# Mutants of a minibinder against a bacterial DUF3791 domain-containing protein

The target was a bacterial DUF3791 domain-containing protein.

Target sequence: MSNQEQNQIRYTVACVNEFARAKSLSKTQAFLYLLEHKALDFLTEFYDVEHTLSFDDAVSDMTMICQKNGGKIQ

Starting binder sequence: NNPPDTKMRKILIEFVNVMLPDEPELFEEVKAIAERSDKTDEEALLMAKEAIEKSGSPNAKDYLALINALLKALAAQ

All structures and effects on binding described here came from computational prediction, not from laboratory measurement.

## E14P

The E14P mutation was predicted to destabilize the complex severely, so the starting design remained the baseline. Glu14, in the binder's first helix, had lain against target Ile9, Thr12 and Phe31, whereas the mutant could not be placed reliably on the target. Proline lacks a backbone amide hydrogen and probably disrupted the helix just where it met its partner.

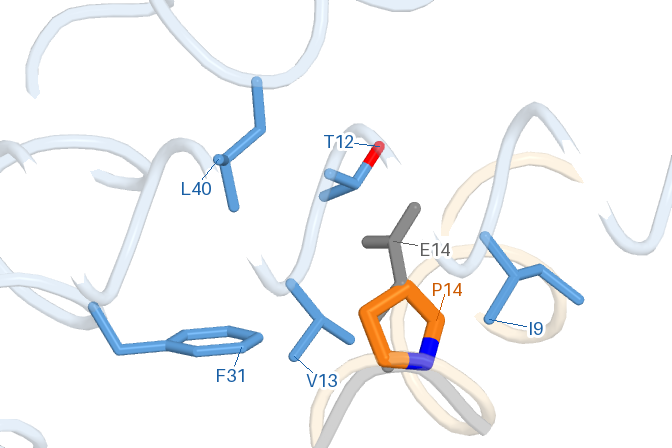
E14P, with the old side chain in gray, the new one in orange, and target Ile9, Thr12, Val13, Phe31 and Leu40 in blue. Dashes in these pictures mark polar contacts in a single prediction; the text goes by what most predictions agree on, which may be fewer bonds.

## F15V

With F15V, predicted binding was far weaker, and the mutation was dropped. Phe15 in binder helix 1 had rested against target Phe31, and with valine no dependable binding mode emerged. The shorter side chain was probably unable to replace that contact between aromatic rings.

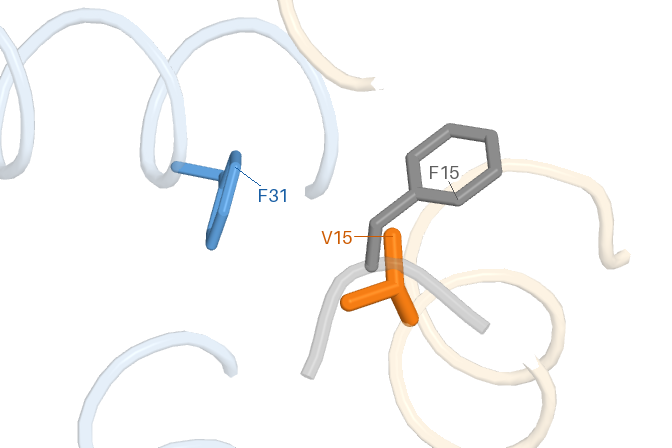
F15V beside target Phe31.

## D62T

The D62T mutant underperformed the baseline in silico by a wide margin. Asp62, in binder helix 4, had touched target Thr28, but the mutant's position on the target was uncertain. Threonine is also small and polar, which suggested that the charge or shape of aspartate mattered.

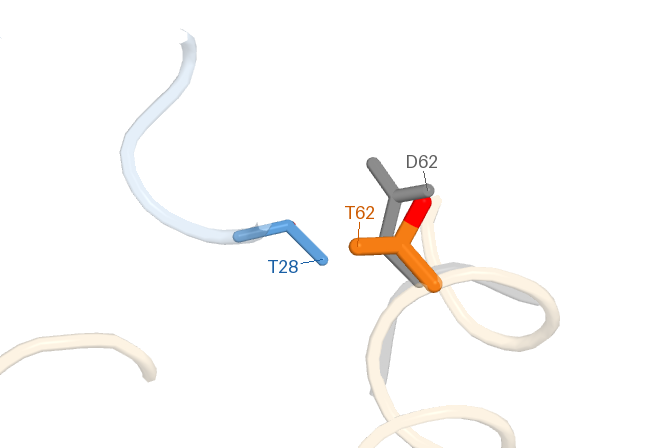
The D62T mutant laid onto the baseline's pose, next to target Thr28.

## V18F

V18F made predicted binding much weaker and was not kept. Val18 in binder helix 1 had nestled among target Val13, Val16, Lys27 and Phe31, its backbone hydrogen-bonded to that lysine. The mutant gave no convincing complex, most likely because a phenyl ring was too bulky for this largely hydrophobic pocket.

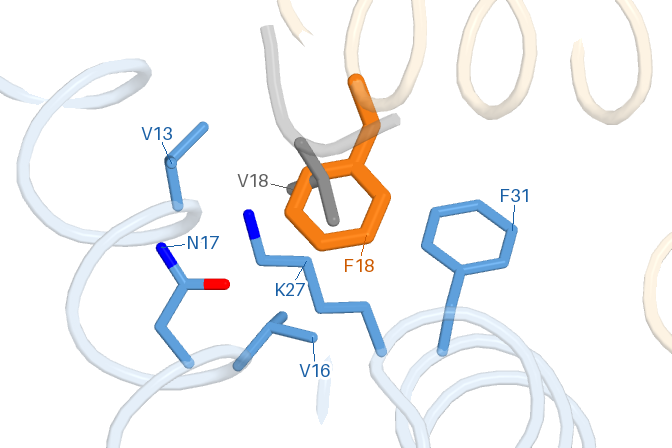
V18F among target Val13, Val16, Asn17, Lys27 and Phe31.

## D62L

D62L was predicted to destabilize the complex greatly, leaving the baseline unchanged. As with threonine, no trustworthy arrangement replaced the one in which binder Asp62 met target Thr28. Leucine branches at the same carbon as aspartate, so the two results together hinted at a need for the carboxylate itself.

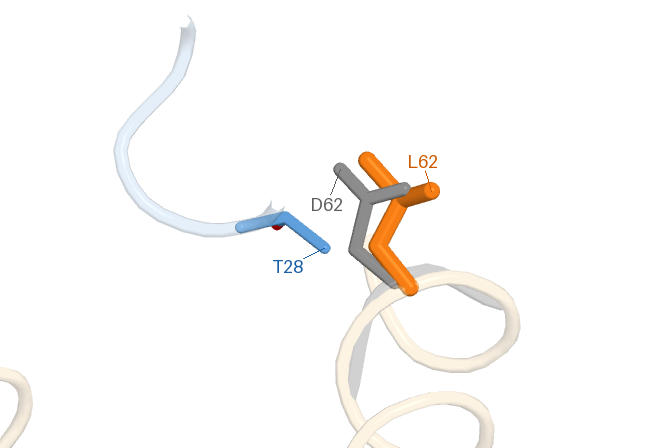
The D62L mutant superimposed on the baseline's pose, with target Thr28.

## L66I

The L66I mutant far outperformed the starting design in silico and became the baseline. Like the leucine before it, Ile66 in binder helix 4 lay against target Thr28, Phe31 and Leu32. Elsewhere, binder Asp62 gained a hydrogen bond to target Thr28, while binder Glu14 lost contact with target Phe31.

With the partners of position 66 unchanged, the likely explanation was shape. Isoleucine branches at the β-carbon, closer to the backbone, and this may have seated the helix more snugly.

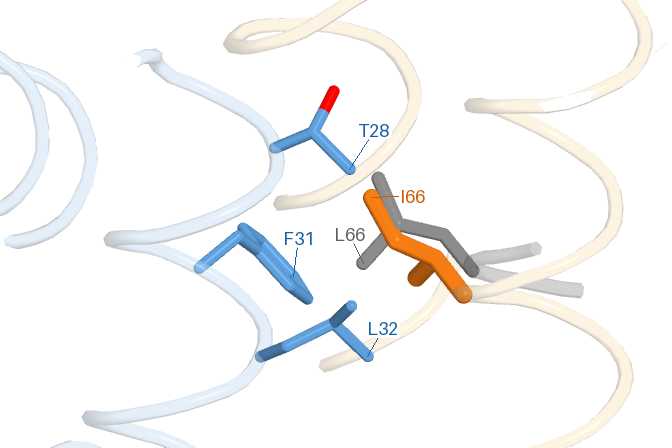
L66I against target Thr28, Phe31 and Leu32.

## I11V

I11V left predicted binding essentially unchanged and was not carried forward. In the new baseline, Ile11 of binder helix 1 reached target Phe31 and Leu35, while valine reached only Phe31. The extra carbon and its contact with the leucine appeared dispensable.

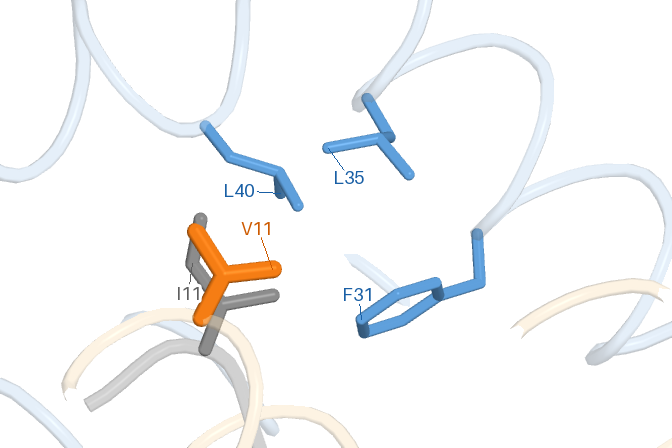
I11V near target Phe31, Leu35 and Leu40.

## A65W

Predicted binding was far weaker with A65W, which was discarded. Ala65 in binder helix 4 had only grazed target Leu32. The tryptophan met target Thr12, Phe31, Leu35 and Leu40, but with the binder sitting differently on the target. The indole probably could not fit into the original arrangement, and its new contacts did not make up for the displacement.

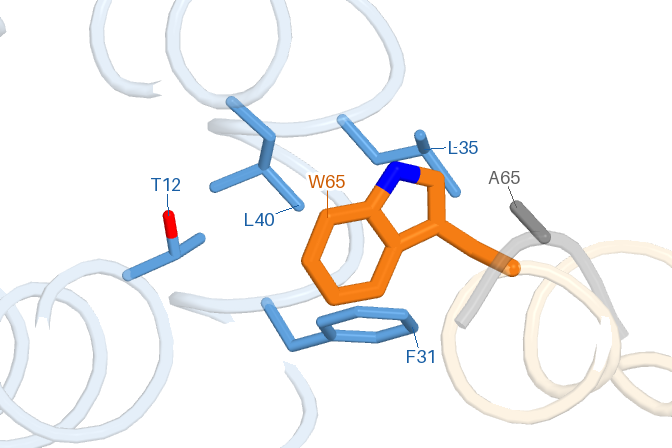
A65W, with the previous binder laid onto the new pose, beside target Thr12, Phe31, Leu35 and Leu40.

## I66V

The I66V mutant roughly matched the baseline in silico, so isoleucine stayed. Valine retained target Phe31 and Leu32 but no longer reached Thr28. Contacts along binder helix 1 were also exchanged: among other shifts, Glu14 and Asn17 came against target Val13, while hydrogen bonds to target Thr12 and Lys27 disappeared. Since valine is also β-branched, the result supported the idea that branching mattered more than reach.

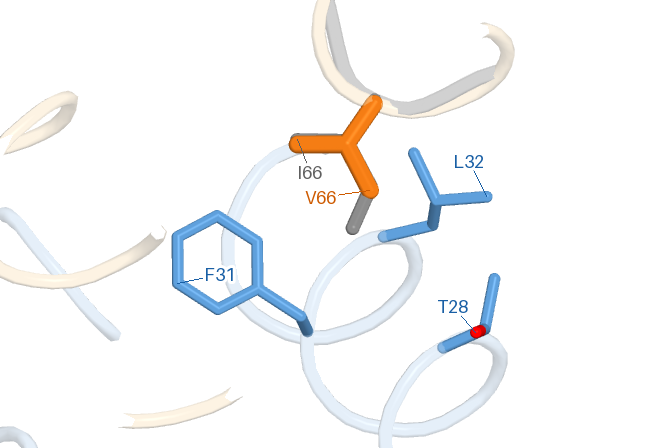
I66V with target Thr28, Phe31 and Leu32.

## E23D

E23D was predicted to be neutral and was not retained. Neither glutamate nor aspartate at this binder loop position made lasting contact with the target, so shortening the side chain while keeping its charge had little to act on.

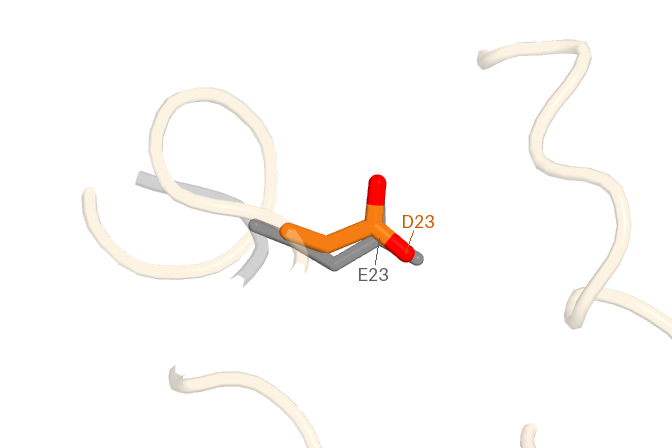
E23D, with no target residue near enough to be drawn.

## A69T

A69T made no appreciable difference to predicted binding, and the baseline stood. Ala69 in binder helix 4 had just brushed target Leu32 and Leu35, whereas threonine settled against Leu32 and Glu36. Binder Ile11 meanwhile lost contact with target Phe31, which may have offset any local gain.

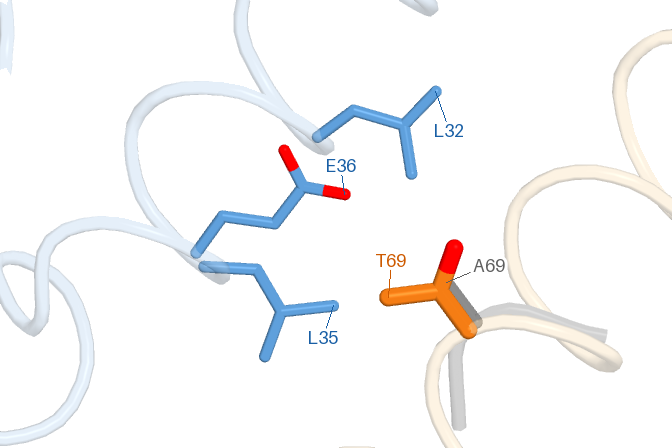
A69T near target Leu32, Leu35 and Glu36.

## M19E

The M19E mutant underperformed in silico and was set aside. Met19 in binder helix 1 had lain along target Lys27 and Thr28. Glutamate kept those contacts and added hydrogen bonds to the threonine's backbone and side chain. However, the hydrogen bonds from binder Asp62 to target Thr28 and from binder Glu14 to target Thr12 were lost.

The new carboxylate may have competed with the aspartate for the same threonine. Partly burying a charge also costs hydration, which new hydrogen bonds do not always repay.

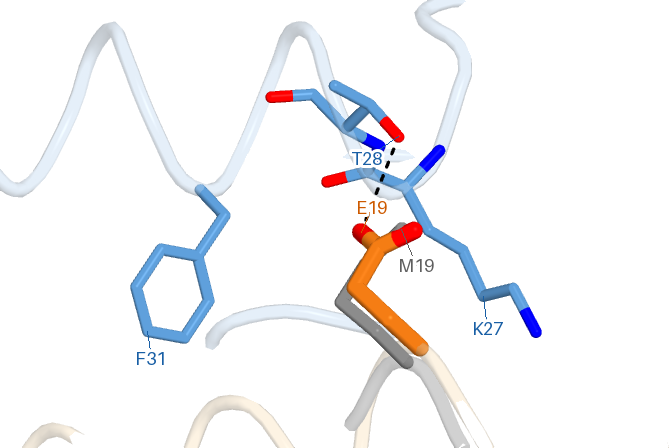
M19E beside target Lys27, Thr28 and Phe31.

## I66M

I66M was predicted to destabilize the complex sharply, and isoleucine was kept. Methionine still touched target Phe31 and Leu32 but traded Thr28 for Leu35. Binder Ile11 lost its own contact with that leucine, and hydrogen bonds to target Thr12 and Lys27 vanished.

The valine mutant had given up Thr28 and the same hydrogen bonds without penalty, so those losses were a poor explanation. A more consistent inference was that the site preferred a compact, β-branched side chain, which neither methionine nor leucine offered.

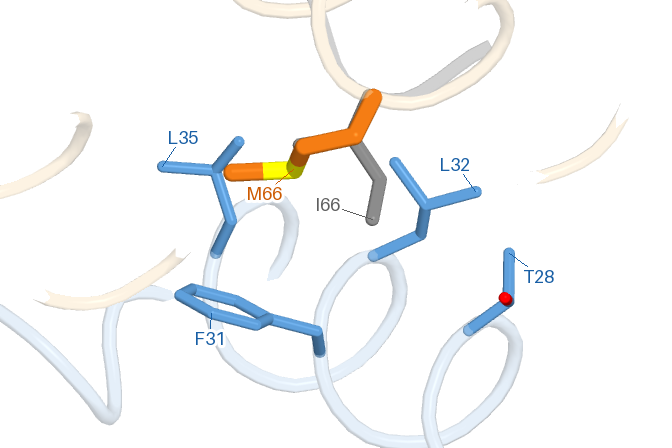
I66M among target Thr28, Phe31, Leu32 and Leu35.

## V18W

V18W underperformed heavily in silico and was rejected. Tryptophan preserved the valine's contacts with target Val13, Val16 and Phe31 and its backbone hydrogen bond to Lys27, and also pressed against target Asn17 and Lys27. These contacts alone did not explain the drop. Taken with the phenylalanine mutant, it suggested that a large aromatic group overfilled the pocket.

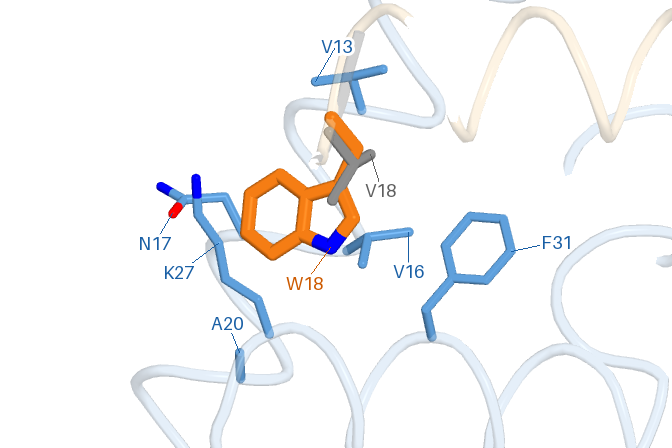
V18W surrounded by target Val13, Val16, Asn17, Ala20, Lys27 and Phe31.

## A65G

With A65G, predicted binding stayed about level, and alanine remained. Both residues only skimmed target Leu32. The methyl group seemed to contribute little, and the contrast with tryptophan implied that this binder position mainly needed to stay small.

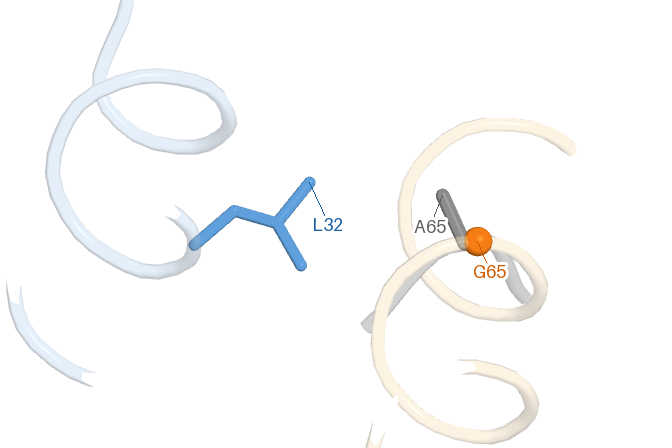
A65G next to target Leu32.

## D5L

D5L was predicted to stabilize the complex and joined L66I in the baseline. Asp5, in a loop near the binder's N-terminus, had made no persistent contact with the target. Leucine lay against target Met1 and Glu5, and its backbone formed a hydrogen bond to that glutamate. Binder Glu14 and Asn17 also gained contact with target Val13, although binder Ile11 parted from target Leu35 and the hydrogen bond to target Thr12 was lost.

Leucine probably extended the interface by supplying a nonpolar surface at its edge. Removing a negative charge near target Glu5 may also have let the loop approach.

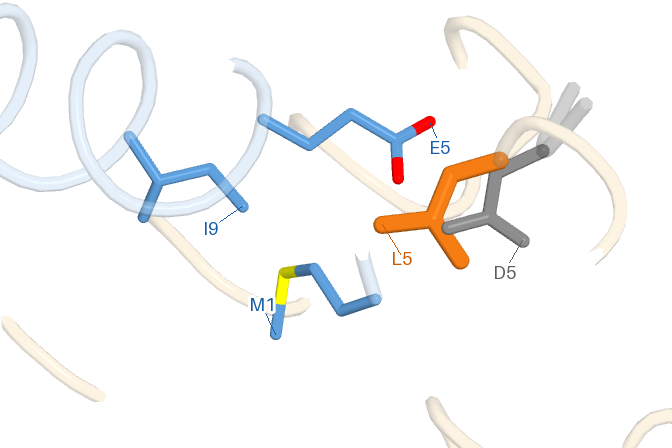
D5L with target Met1, Glu5 and Ile9.

## L70V

The L70V mutant performed on a par with the new baseline in silico and was not adopted. Leu70 in binder helix 4 had leaned on target Leu35, which the shorter valine scarcely reached. That contact apparently contributed little.

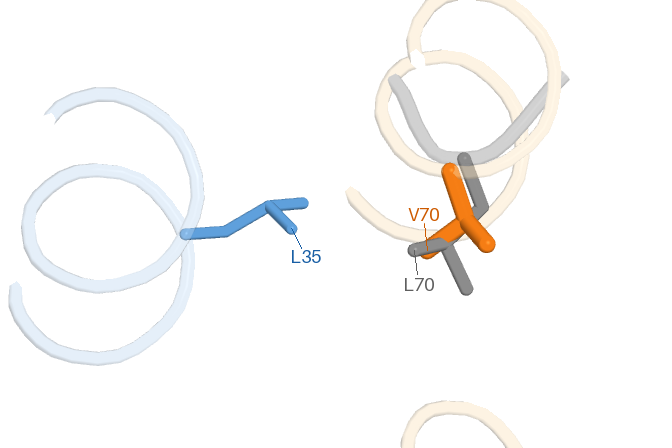
L70V beside target Leu35.

## E14I

Predicted binding was much the same with E14I, so glutamate stayed. Isoleucine touched target Ile9, Thr12 and Val13, just as binder Glu14 had. The glutamate therefore seemed to serve through its aliphatic portion more than its charge, consistent with proline having harmed the backbone at this position.

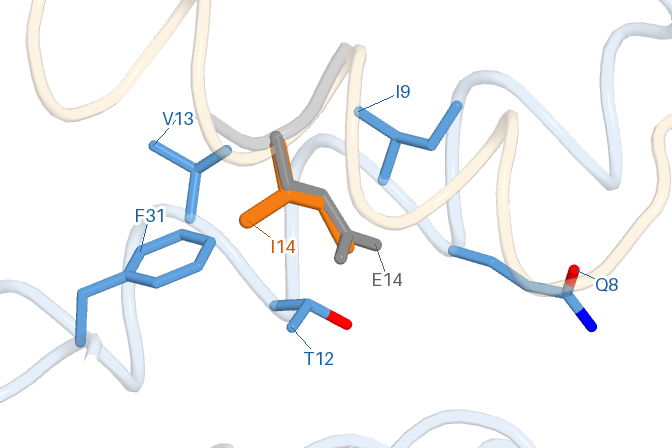
E14I near target Gln8, Ile9, Thr12, Val13 and Phe31.

## K7H

K7H was predicted neither to stabilize nor to destabilize the complex noticeably, and lysine was retained. Lys7 in binder helix 1 had formed a salt bridge with target Asp41. Histidine stayed against the same aspartate and made a hydrogen bond instead, which appeared to be an adequate substitute.

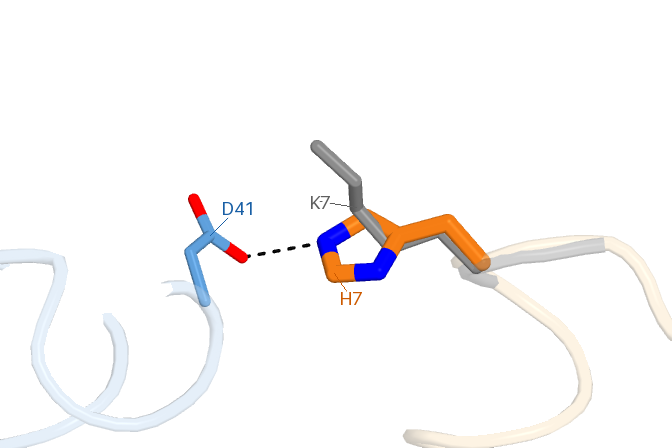
K7H facing target Asp41.

## The design carrying D5L and L66I

The best design overall carried D5L and L66I. It far outperformed the starting binder in silico, and its interface was predicted with confidence.

Final binder sequence: NNPPLTKMRKILIEFVNVMLPDEPELFEEVKAIAERSDKTDEEALLMAKEAIEKSGSPNAKDYLAIINALLKALAAQ

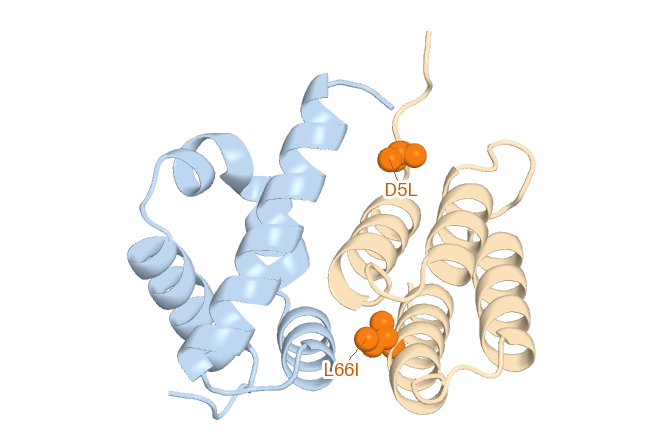
The whole final complex, with the target in pale blue, the binder in pale orange and the side chains that differ from the start as orange spheres.

## What the predictions favored

The predictions favored a binder whose first and fourth helices fitted closely over the target's hydrophobic surface around Phe31, flanked by Val13, Val16, Thr28 and Leu32. Binder position 66 did best with β-branched isoleucine or valine, position 18 with valine over a large aromatic, and position 15 with phenylalanine over valine. Beside target Thr28, the preferred binder residues were aspartate at 62, able to accept a hydrogen bond, and uncharged methionine at 19.

Toward the target's N-terminus, a hydrophobic leucine at binder position 5 strengthened predicted binding. Other binder sites were more permissive: position 7 accepted lysine or histidine as a partner for target Asp41, position 14 glutamate or isoleucine, and position 65 alanine or glycine. Modest changes at 11, 23, 69 and 70 made little difference.

The binder changes to avoid were proline within the helix at 14, loss of the ring at 15, bulky aromatics at 18 or 65, glutamate at 19, threonine or leucine at 62, and leucine or methionine at 66. At the center of this interface, the predictions rewarded a side chain of suitable shape over one that simply touched more of the target.